Side-chain swaps in a minibinder against alpha-ribazole phosphatase

Target, alpha-ribazole phosphatase from Comamonadaceae (possibly one domain): MKLWLVRHAQTDAAPGLCYGSADVGVPTEATLAVAHAMASRLPAGLALAHSPLRRCAELAQAIGKLRPDLATRADPRLAEMDFGAWEGQPWSSIARTEFDAWTCNFAEGIPGGHGESTACFMQRIGTAFDEWRASQQDAVWVTHAGVMRAVALLHRGVRRVDDAAQWPSAPIDYGACQLIECG

Starting binder, 68 residues: MSEKERELFRRLKKYHSHVKSIEVKEDRVIVYLEDGTPLPIYLEKATDMTQEDVDYAVRLFKIAVSWG

Co-folded model of the target and the binder:
Amino acid sequence: MKLWLVRHAQTDAAPGLCYGSADVGVPTEATLAVAHAMASRLPAGLALAHSPLRRCAELAQAIGKLRPDLATRADPRLAEMDFGAWEGQPWSSIARTEFDAWTCNFAEGIPGGHGESTACFMQRIGTAFDEWRASQQDAVWVTHAGVMRAVALLHRGVRRVDDAAQWPSAPIDYGACQLIECG
Amino acid sequence: MSEKERELFRRLKKYHSHVKSIEVKEDRVIVYLEDGTPLPIYLEKATDMTQEDVDYAVRLFKIAVSWG
């Protein structure tokens, strides 16, 4: 069975800004371009789930207008990681000591004082991934780069990442579509 | 380019094949991706970076490109 992973279009955020759970916007024409590409590519019969963050919700809505056959729902487990008080700052402006404290305790550390640990992030996505596998139905998730990396790890059987160096960093372009096949 | 600057570029490219180049300023290294995206990494003195600076810049870059 197949899971299609779609990353939202390029945001209005400045390059290098930390914006995980922050509800940053996307230019409408960029979202529409990705929506047209996905409407052409996605097979029939998919259940569409999307992150509730507007950059994904707007894309899912645009896809749904082009493909009314796709049943759509918001799933809060597909939201990007919450970086707490770091959100809205350039990654490079986060104090080096705070950044290193988090990366040295990558699974359990709480970014930005009140964010989400990587372990909690992996757990919520893992629950959604396990439900998808159990459903035996093809699906599409409209989501974020961090979630797509978590799914890649879960697909390989990795449910916890203790060493930050093991976090995937290979490019995932805006509007990219990746296919995960199980079974 | 200095030896540290060459090491930094090599390690960034290894982790993220879309890294095109780096530009070293007094207080930062700017990493340019193939699409032209600039990602600054601030260092106290980037023109004379230490091994610790290189290691930090690699860690910060990996995280900065992993989310969003």

The site centred on the target's aromatic residues F83, W91, F99, W102, F106 and W167, with R96 and D100 on one side and R149 and the P168–P171 loop on another. The binder met it mainly through helix 2 and the tail that followed, while strand 3 lay against target P15 and S92. All structures and outcomes here came from computation, and none was measured.

1. Y56→Q replaced a tyrosine in binder helix 2 that rested against target R96 and F99. The predicted effect on affinity was strongly detrimental. The glutamine found no steady partner, and binder E52 and D53 lost their hydrogen bond and salt bridge to target R96. The ring may have held that arginine in place for its neighbours. The starting design was kept.

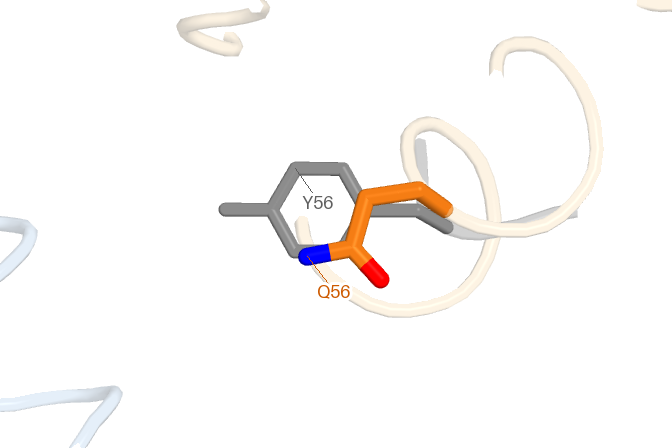
Y56→Q, with the old binder overlaid on the new pose, the old side chain gray and the new one orange; target residues, blue elsewhere, are too distant to appear. In every panel, a dashed line is a polar contact in that particular model; some don't hold up in repeat predictions, and the text doesn't count them.

2. I63→W enlarged a helix 2 residue seated among target W91, F99, W102 and F106. With this swap, modelled binding went down sharply, and it was dropped. The indole also reached target T103, A164 and W167, but binder K62 and V65 lost their hydrogen bonds to target A165 and R149. So bulky and rigid a ring probably displaced its neighbours.

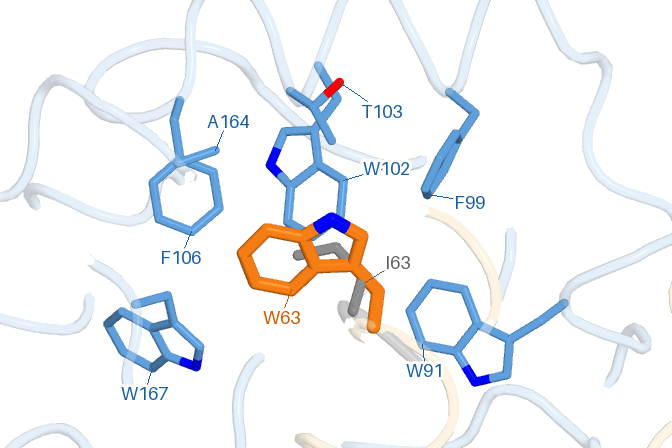
I63→W among target W91, F99, W102, F106 and W167.

3. P38→I changed a strand 3 proline lying against target P15. Compared with the best design so far, the mutant was predicted to bind about equally well and was not kept. The isoleucine only grazed target P15 and G16, and binder T37 lost its contact there, suggesting that this edge contributed little.

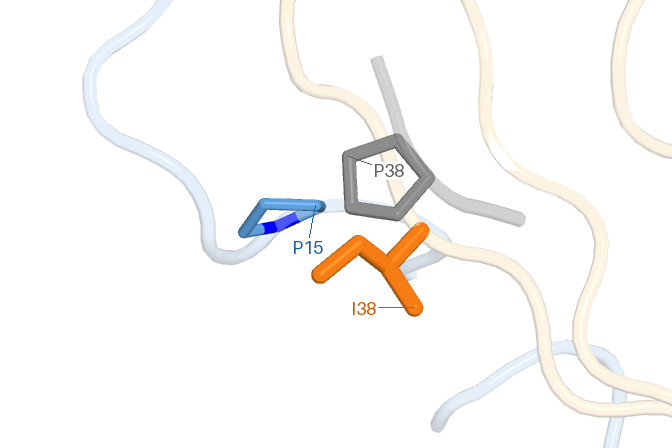
P38→I beside target P15.

4. K62→R replaced a helix 2 lysine that hydrogen-bonded to the backbone of target A165 and leaned on S169. The computed effect on affinity was beneficial, and this became the best design so far. The arginine bonded to the target backbone at A164, A165 and W167, and also to S169. A guanidinium group can serve several acceptors at once, which may have suited this loop better than lysine did, without making those bonds essential.

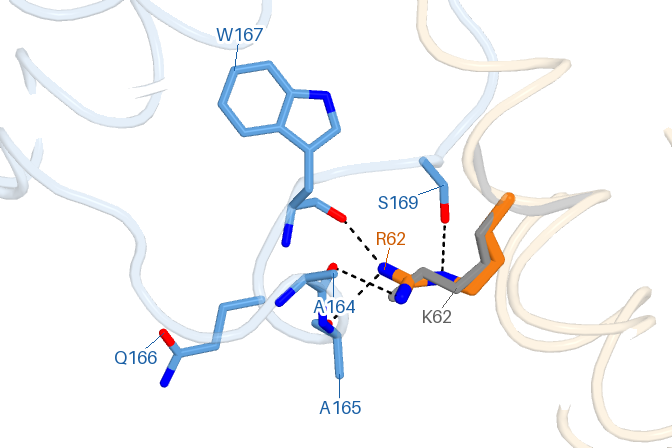
K62→R with target A164, A165, Q166, W167 and S169.

5. H16→V + S17→V altered a binder loop. The histidine had bonded to the backbone of target S169 and lain against P171, which the serine just brushed. Predicted binding went down, and neither swap was kept. Binder V16 only skimmed target S169, and binder V17 had no steady partner. Binder R62 and S66 also lost hydrogen bonds to that target loop. Losing the histidine's contacts was a plausible cause, but neither swap was tried alone.

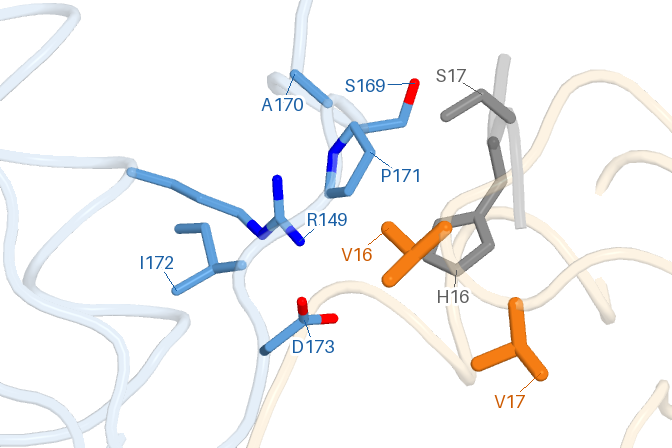
H16→V + S17→V near target S169, A170 and P171.

6. I63→V shortened the helix 2 side chain touching target W91, F99, W102 and F106. Against the best design so far, its modelled binding was judged equivalent, and isoleucine stayed. Valine kept all those partners except F106, so a slightly smaller hydrophobic group apparently sufficed.

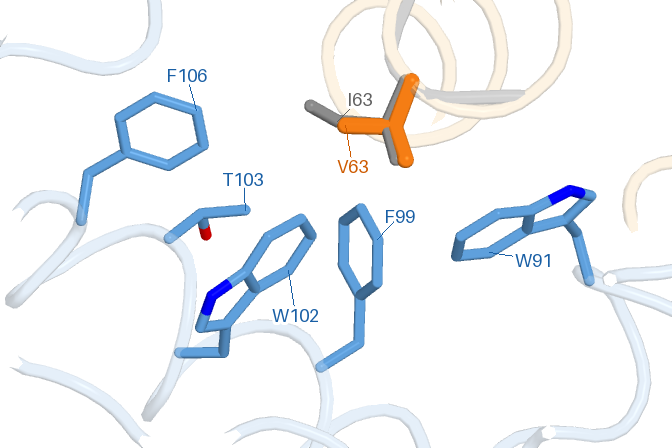
I63→V among target W91, F99, W102 and F106.

7. Y56→V + A64→I changed the helix 2 tyrosine on target R96 and F99 and the alanine on target W91. The expected effect on affinity was severely detrimental, and the pair was discarded. Binder I64 still touched target W91, but binder V56 had no lasting contact, and the links from binder E52 and D53 to target R96 vanished. The resemblance to mutant 1 pointed to the missing ring, although the larger residue at 64 may have contributed.

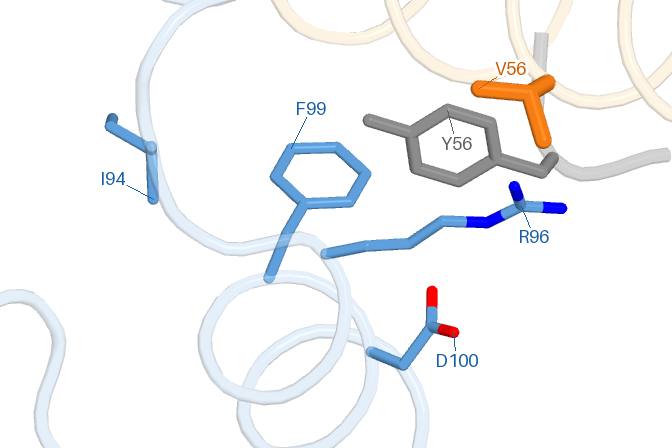
Y56→V near target I94, R96, F99 and D100.

8. L60→I moved the branch point of a helix 2 side chain nestled against target W91 and F99. Predicted binding fell, so leucine stayed. The isoleucine kept both partners, but binder I63 lost target F106, and binder R59 came near the like charge of target R96. Branching next to the backbone may have nudged the helix.

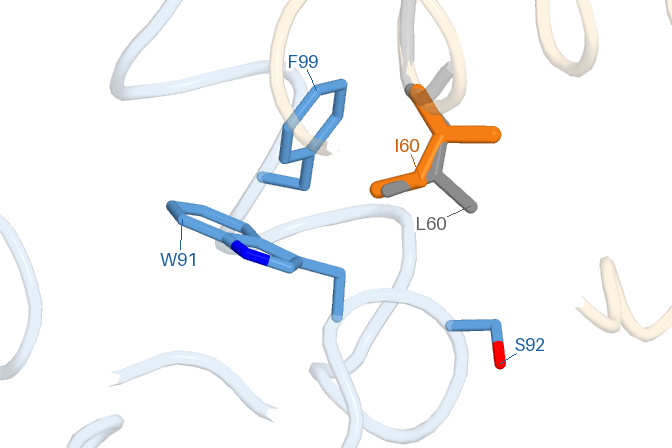
L60→I with target W91, S92 and F99.

9. S66→H + G68→T changed the end of helix 2 and the tail. The serine had hydrogen-bonded to target R149 and P168, and the glycine's backbone to target R7, E80 and A145. The mutant's computed binding was far worse than that of the best design so far, and it was dropped. The histidine bonded to target R149 and S169, while the threonine kept target R7 but traded E80 and A145 for Y19. This end of the binder probably had little room, though the blame could not be divided between the swaps.

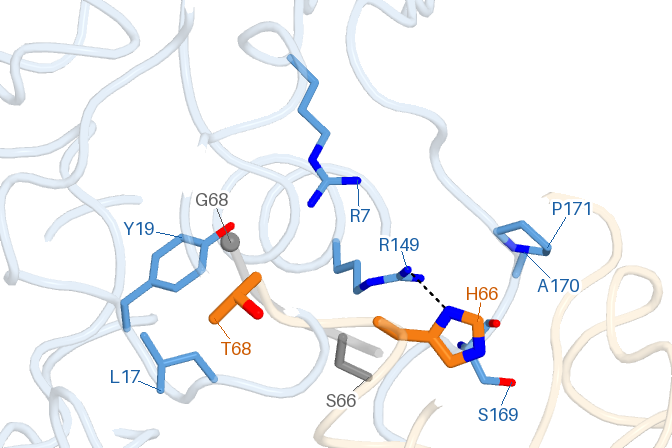
S66→H + G68→T with target R7, Y19, R149 and S169.

10. Y56→Q + V65→Q replaced the helix 2 tyrosine on target R96 and F99 and a valine whose backbone bonded to target R149. The predicted effect on affinity was strongly detrimental, and neither swap was kept. Binder Q65 preserved the backbone bond. Binder Q56 touched target R96 but not F99, and binder E52 lost its bond to that arginine. Given mutant 1, the loss of tyrosine was probably explanation enough.

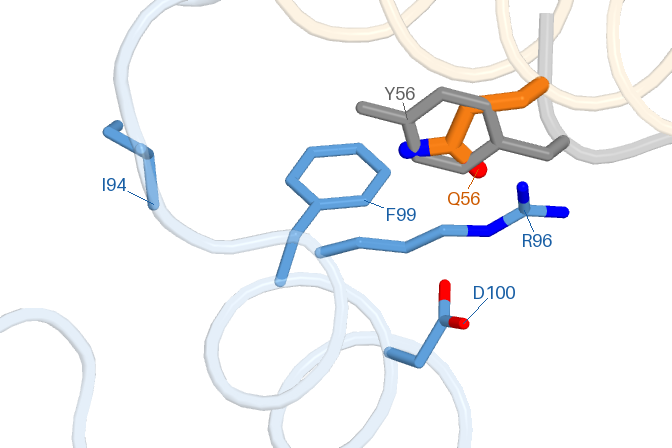
Y56→Q near target I94, R96, F99 and D100.

11. Y42→W enlarged a strand 3 ring resting on target S92. With it, modelled binding went down, and tyrosine stayed. The tryptophan kept that contact and added a hydrogen bond to the same serine, so the contacts did not explain the decline.

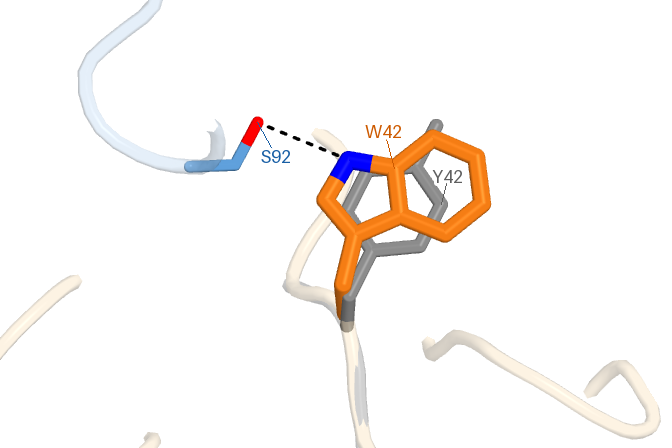
Y42→W beside target S92.

12. V65→Q, now alone, changed the helix 2 residue whose backbone bonded to target R149. Its predicted binding roughly matched the best design so far, and it was not adopted. The glutamine only brushed that arginine, and binder Y15 and H16 lost bonds to target S169. This tolerance further implicated position 56 in mutant 10.

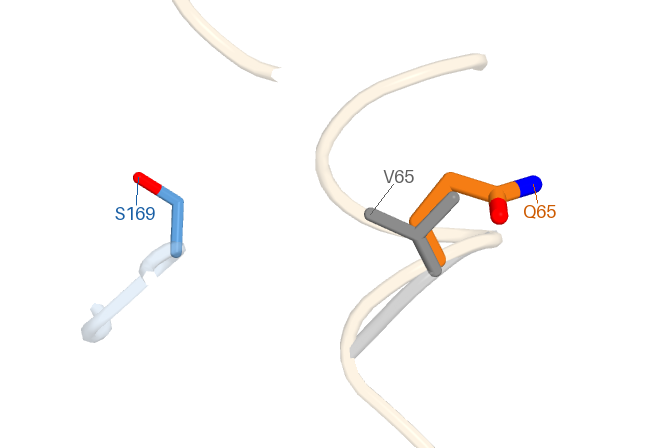
V65→Q near target S169.

13. Y15→A + I63→M changed a helix 1 tyrosine, whose backbone bonded to target S169 and A170, and the helix 2 isoleucine among target W91, F99, W102 and F106. The computed effect on affinity was beneficial, and both swaps joined R62 in the best design so far. Alanine kept the backbone bonds. Methionine kept the aromatic partners and added target W167, while binder R59 settled against target F99. A flexible chain may have filled the pocket without tryptophan's crowding, but neither swap was isolated.

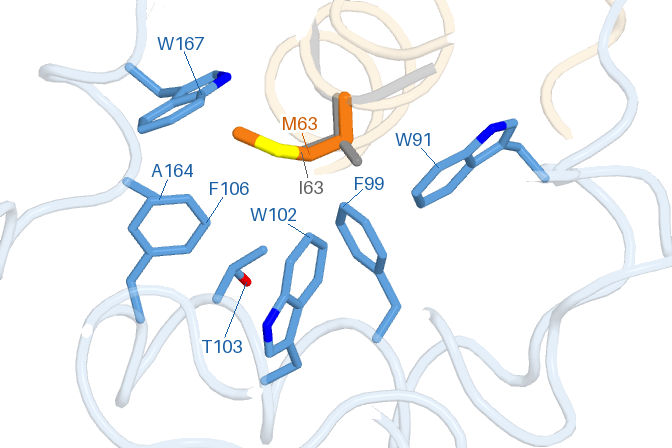
I63→M among target W91, F99, W102, F106 and W167.

14. P40→Y replaced a strand 3 proline in glancing contact with target S92. Predicted binding stayed about level, and proline was retained. The tyrosine made the same faint contact, suggesting that a ring had little to engage there.

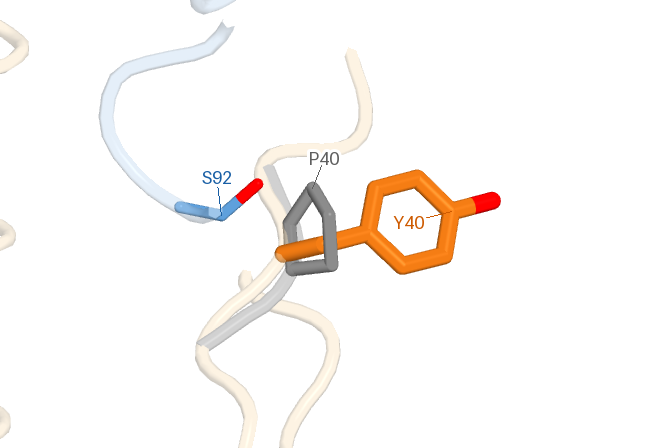
P40→Y beside target S92.

15. R62→A cut back the helix 2 arginine bonded to target A164, A165, W167 and S169. Against the best design so far, modelled binding was judged equivalent, and arginine stayed. The alanine lost those bonds and just grazed target S169, while binder M63 gained target A164. That packing may have compensated, but the contacts did not fully explain why arginine beat lysine earlier and only tied with alanine here.

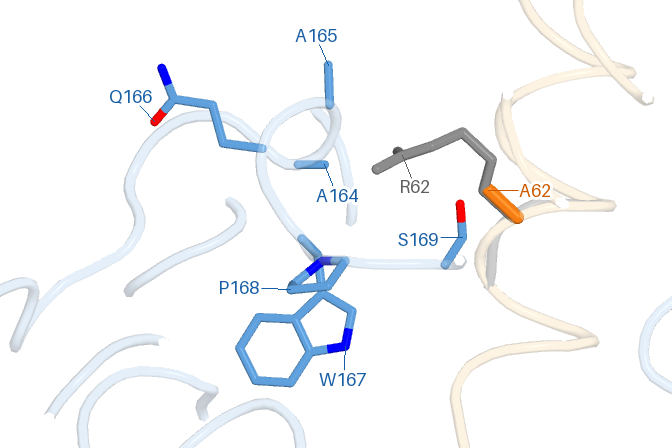
R62→A with target A164, A165, W167 and S169.

16. A15→S added a hydroxyl to the helix 1 residue bonded to target S169 and A170. No appreciable effect on affinity was predicted, and alanine stayed. Serine made the same bonds, presumably because they came from the binder's backbone.

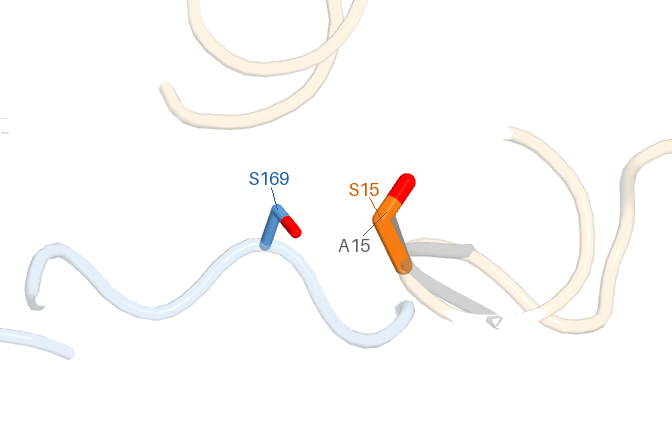
A15→S beside target S169.

17. Y56→L + R59→K changed the helix 2 tyrosine on target R96 and F99 and an arginine that touched target F99 and formed a salt bridge with D100. Computed binding dropped steeply, and the pair was rejected. The binder shifted, bringing the lysine against target A165 and the leucine barely within its reach. Binder A15 and H16 lost their hydrogen bonds to the target, while binder R28 found the backbone of target S92 and I94. Hydrophobicity alone seemed unable to replace the ring, though the lysine may have shared responsibility.

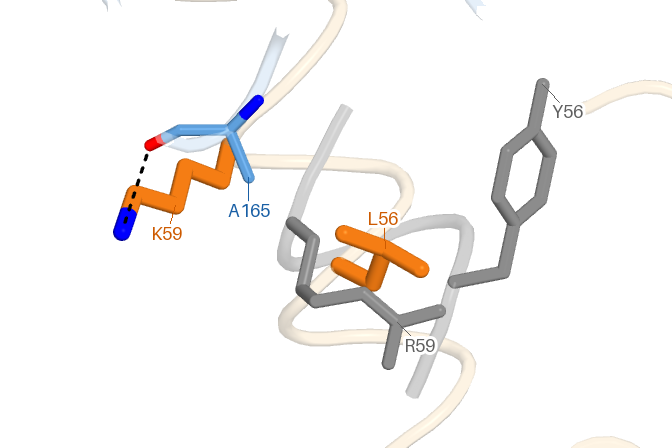
Y56→L + R59→K near target A165, with the old binder overlaid on the new pose.

18. L60→H + W67→F changed the helix 2 leucine on target W91 and F99 and the tail tryptophan enclosed by target E80, M81, F83, W91, F121, G146 and W167. Predicted binding was on a par with the best design so far, which was kept. Histidine held the leucine's partners, and phenylalanine held most of the pocket but lost target W91 and F121. A smaller aromatic ring apparently served, unless the two swaps offset each other.

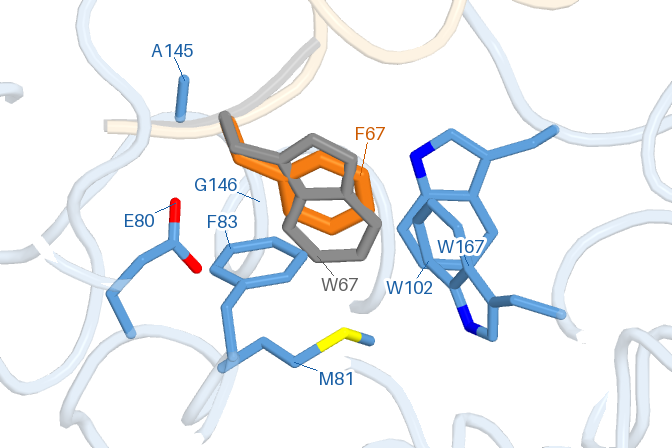
W67→F among target E80, M81, F83, G146 and W167.

The best design overall was mutant 13, carrying Y15→A + K62→R + I63→M. It was predicted to bind far better than the start, and its interface was modelled with confidence.

Final binder: MSEKERELFRRLKKAHSHVKSIEVKEDRVIVYLEDGTPLPIYLEKATDMTQEDVDYAVRLFRMAVSWG

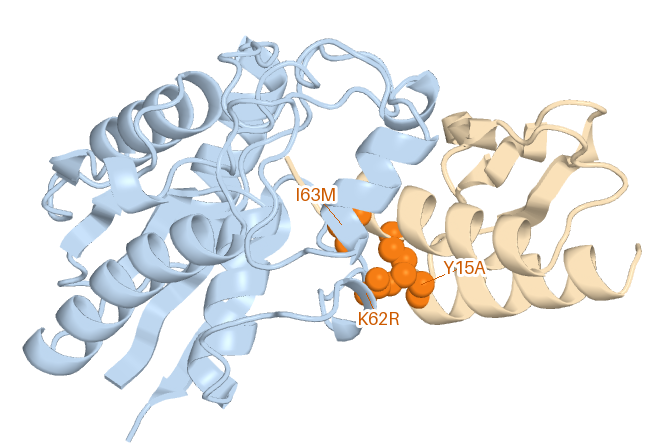
The final complex, with the target pale blue, the binder pale orange and the side chains that differ from the start as orange spheres.

For this target, the predictions favored an interface carried by binder helix 2 and its tail. The clearest preference was for tyrosine at 56, against target R96 and F99, since every mutant without it fared far worse. Salt bridges from binder D53 and R59 to target R96 and D100 flanked it. The target's aromatic pocket suited a medium-sized hydrophobic residue at binder 63, with methionine ranking best when paired with alanine at 15. Leucine suited binder 60 and an aromatic ring suited 67, with histidine and phenylalanine tolerated there together. At binder 62, arginine was preferred to lysine, though alanine later did as well.

The predictions also favored keeping the binder's small S66 and G68 and its H16–S17 loop, each tested only as a pair. They disfavored tryptophan at binder 63 or 42 and isoleucine at 60, and were largely indifferent to the single swaps tried at 15, 38, 40 and 65.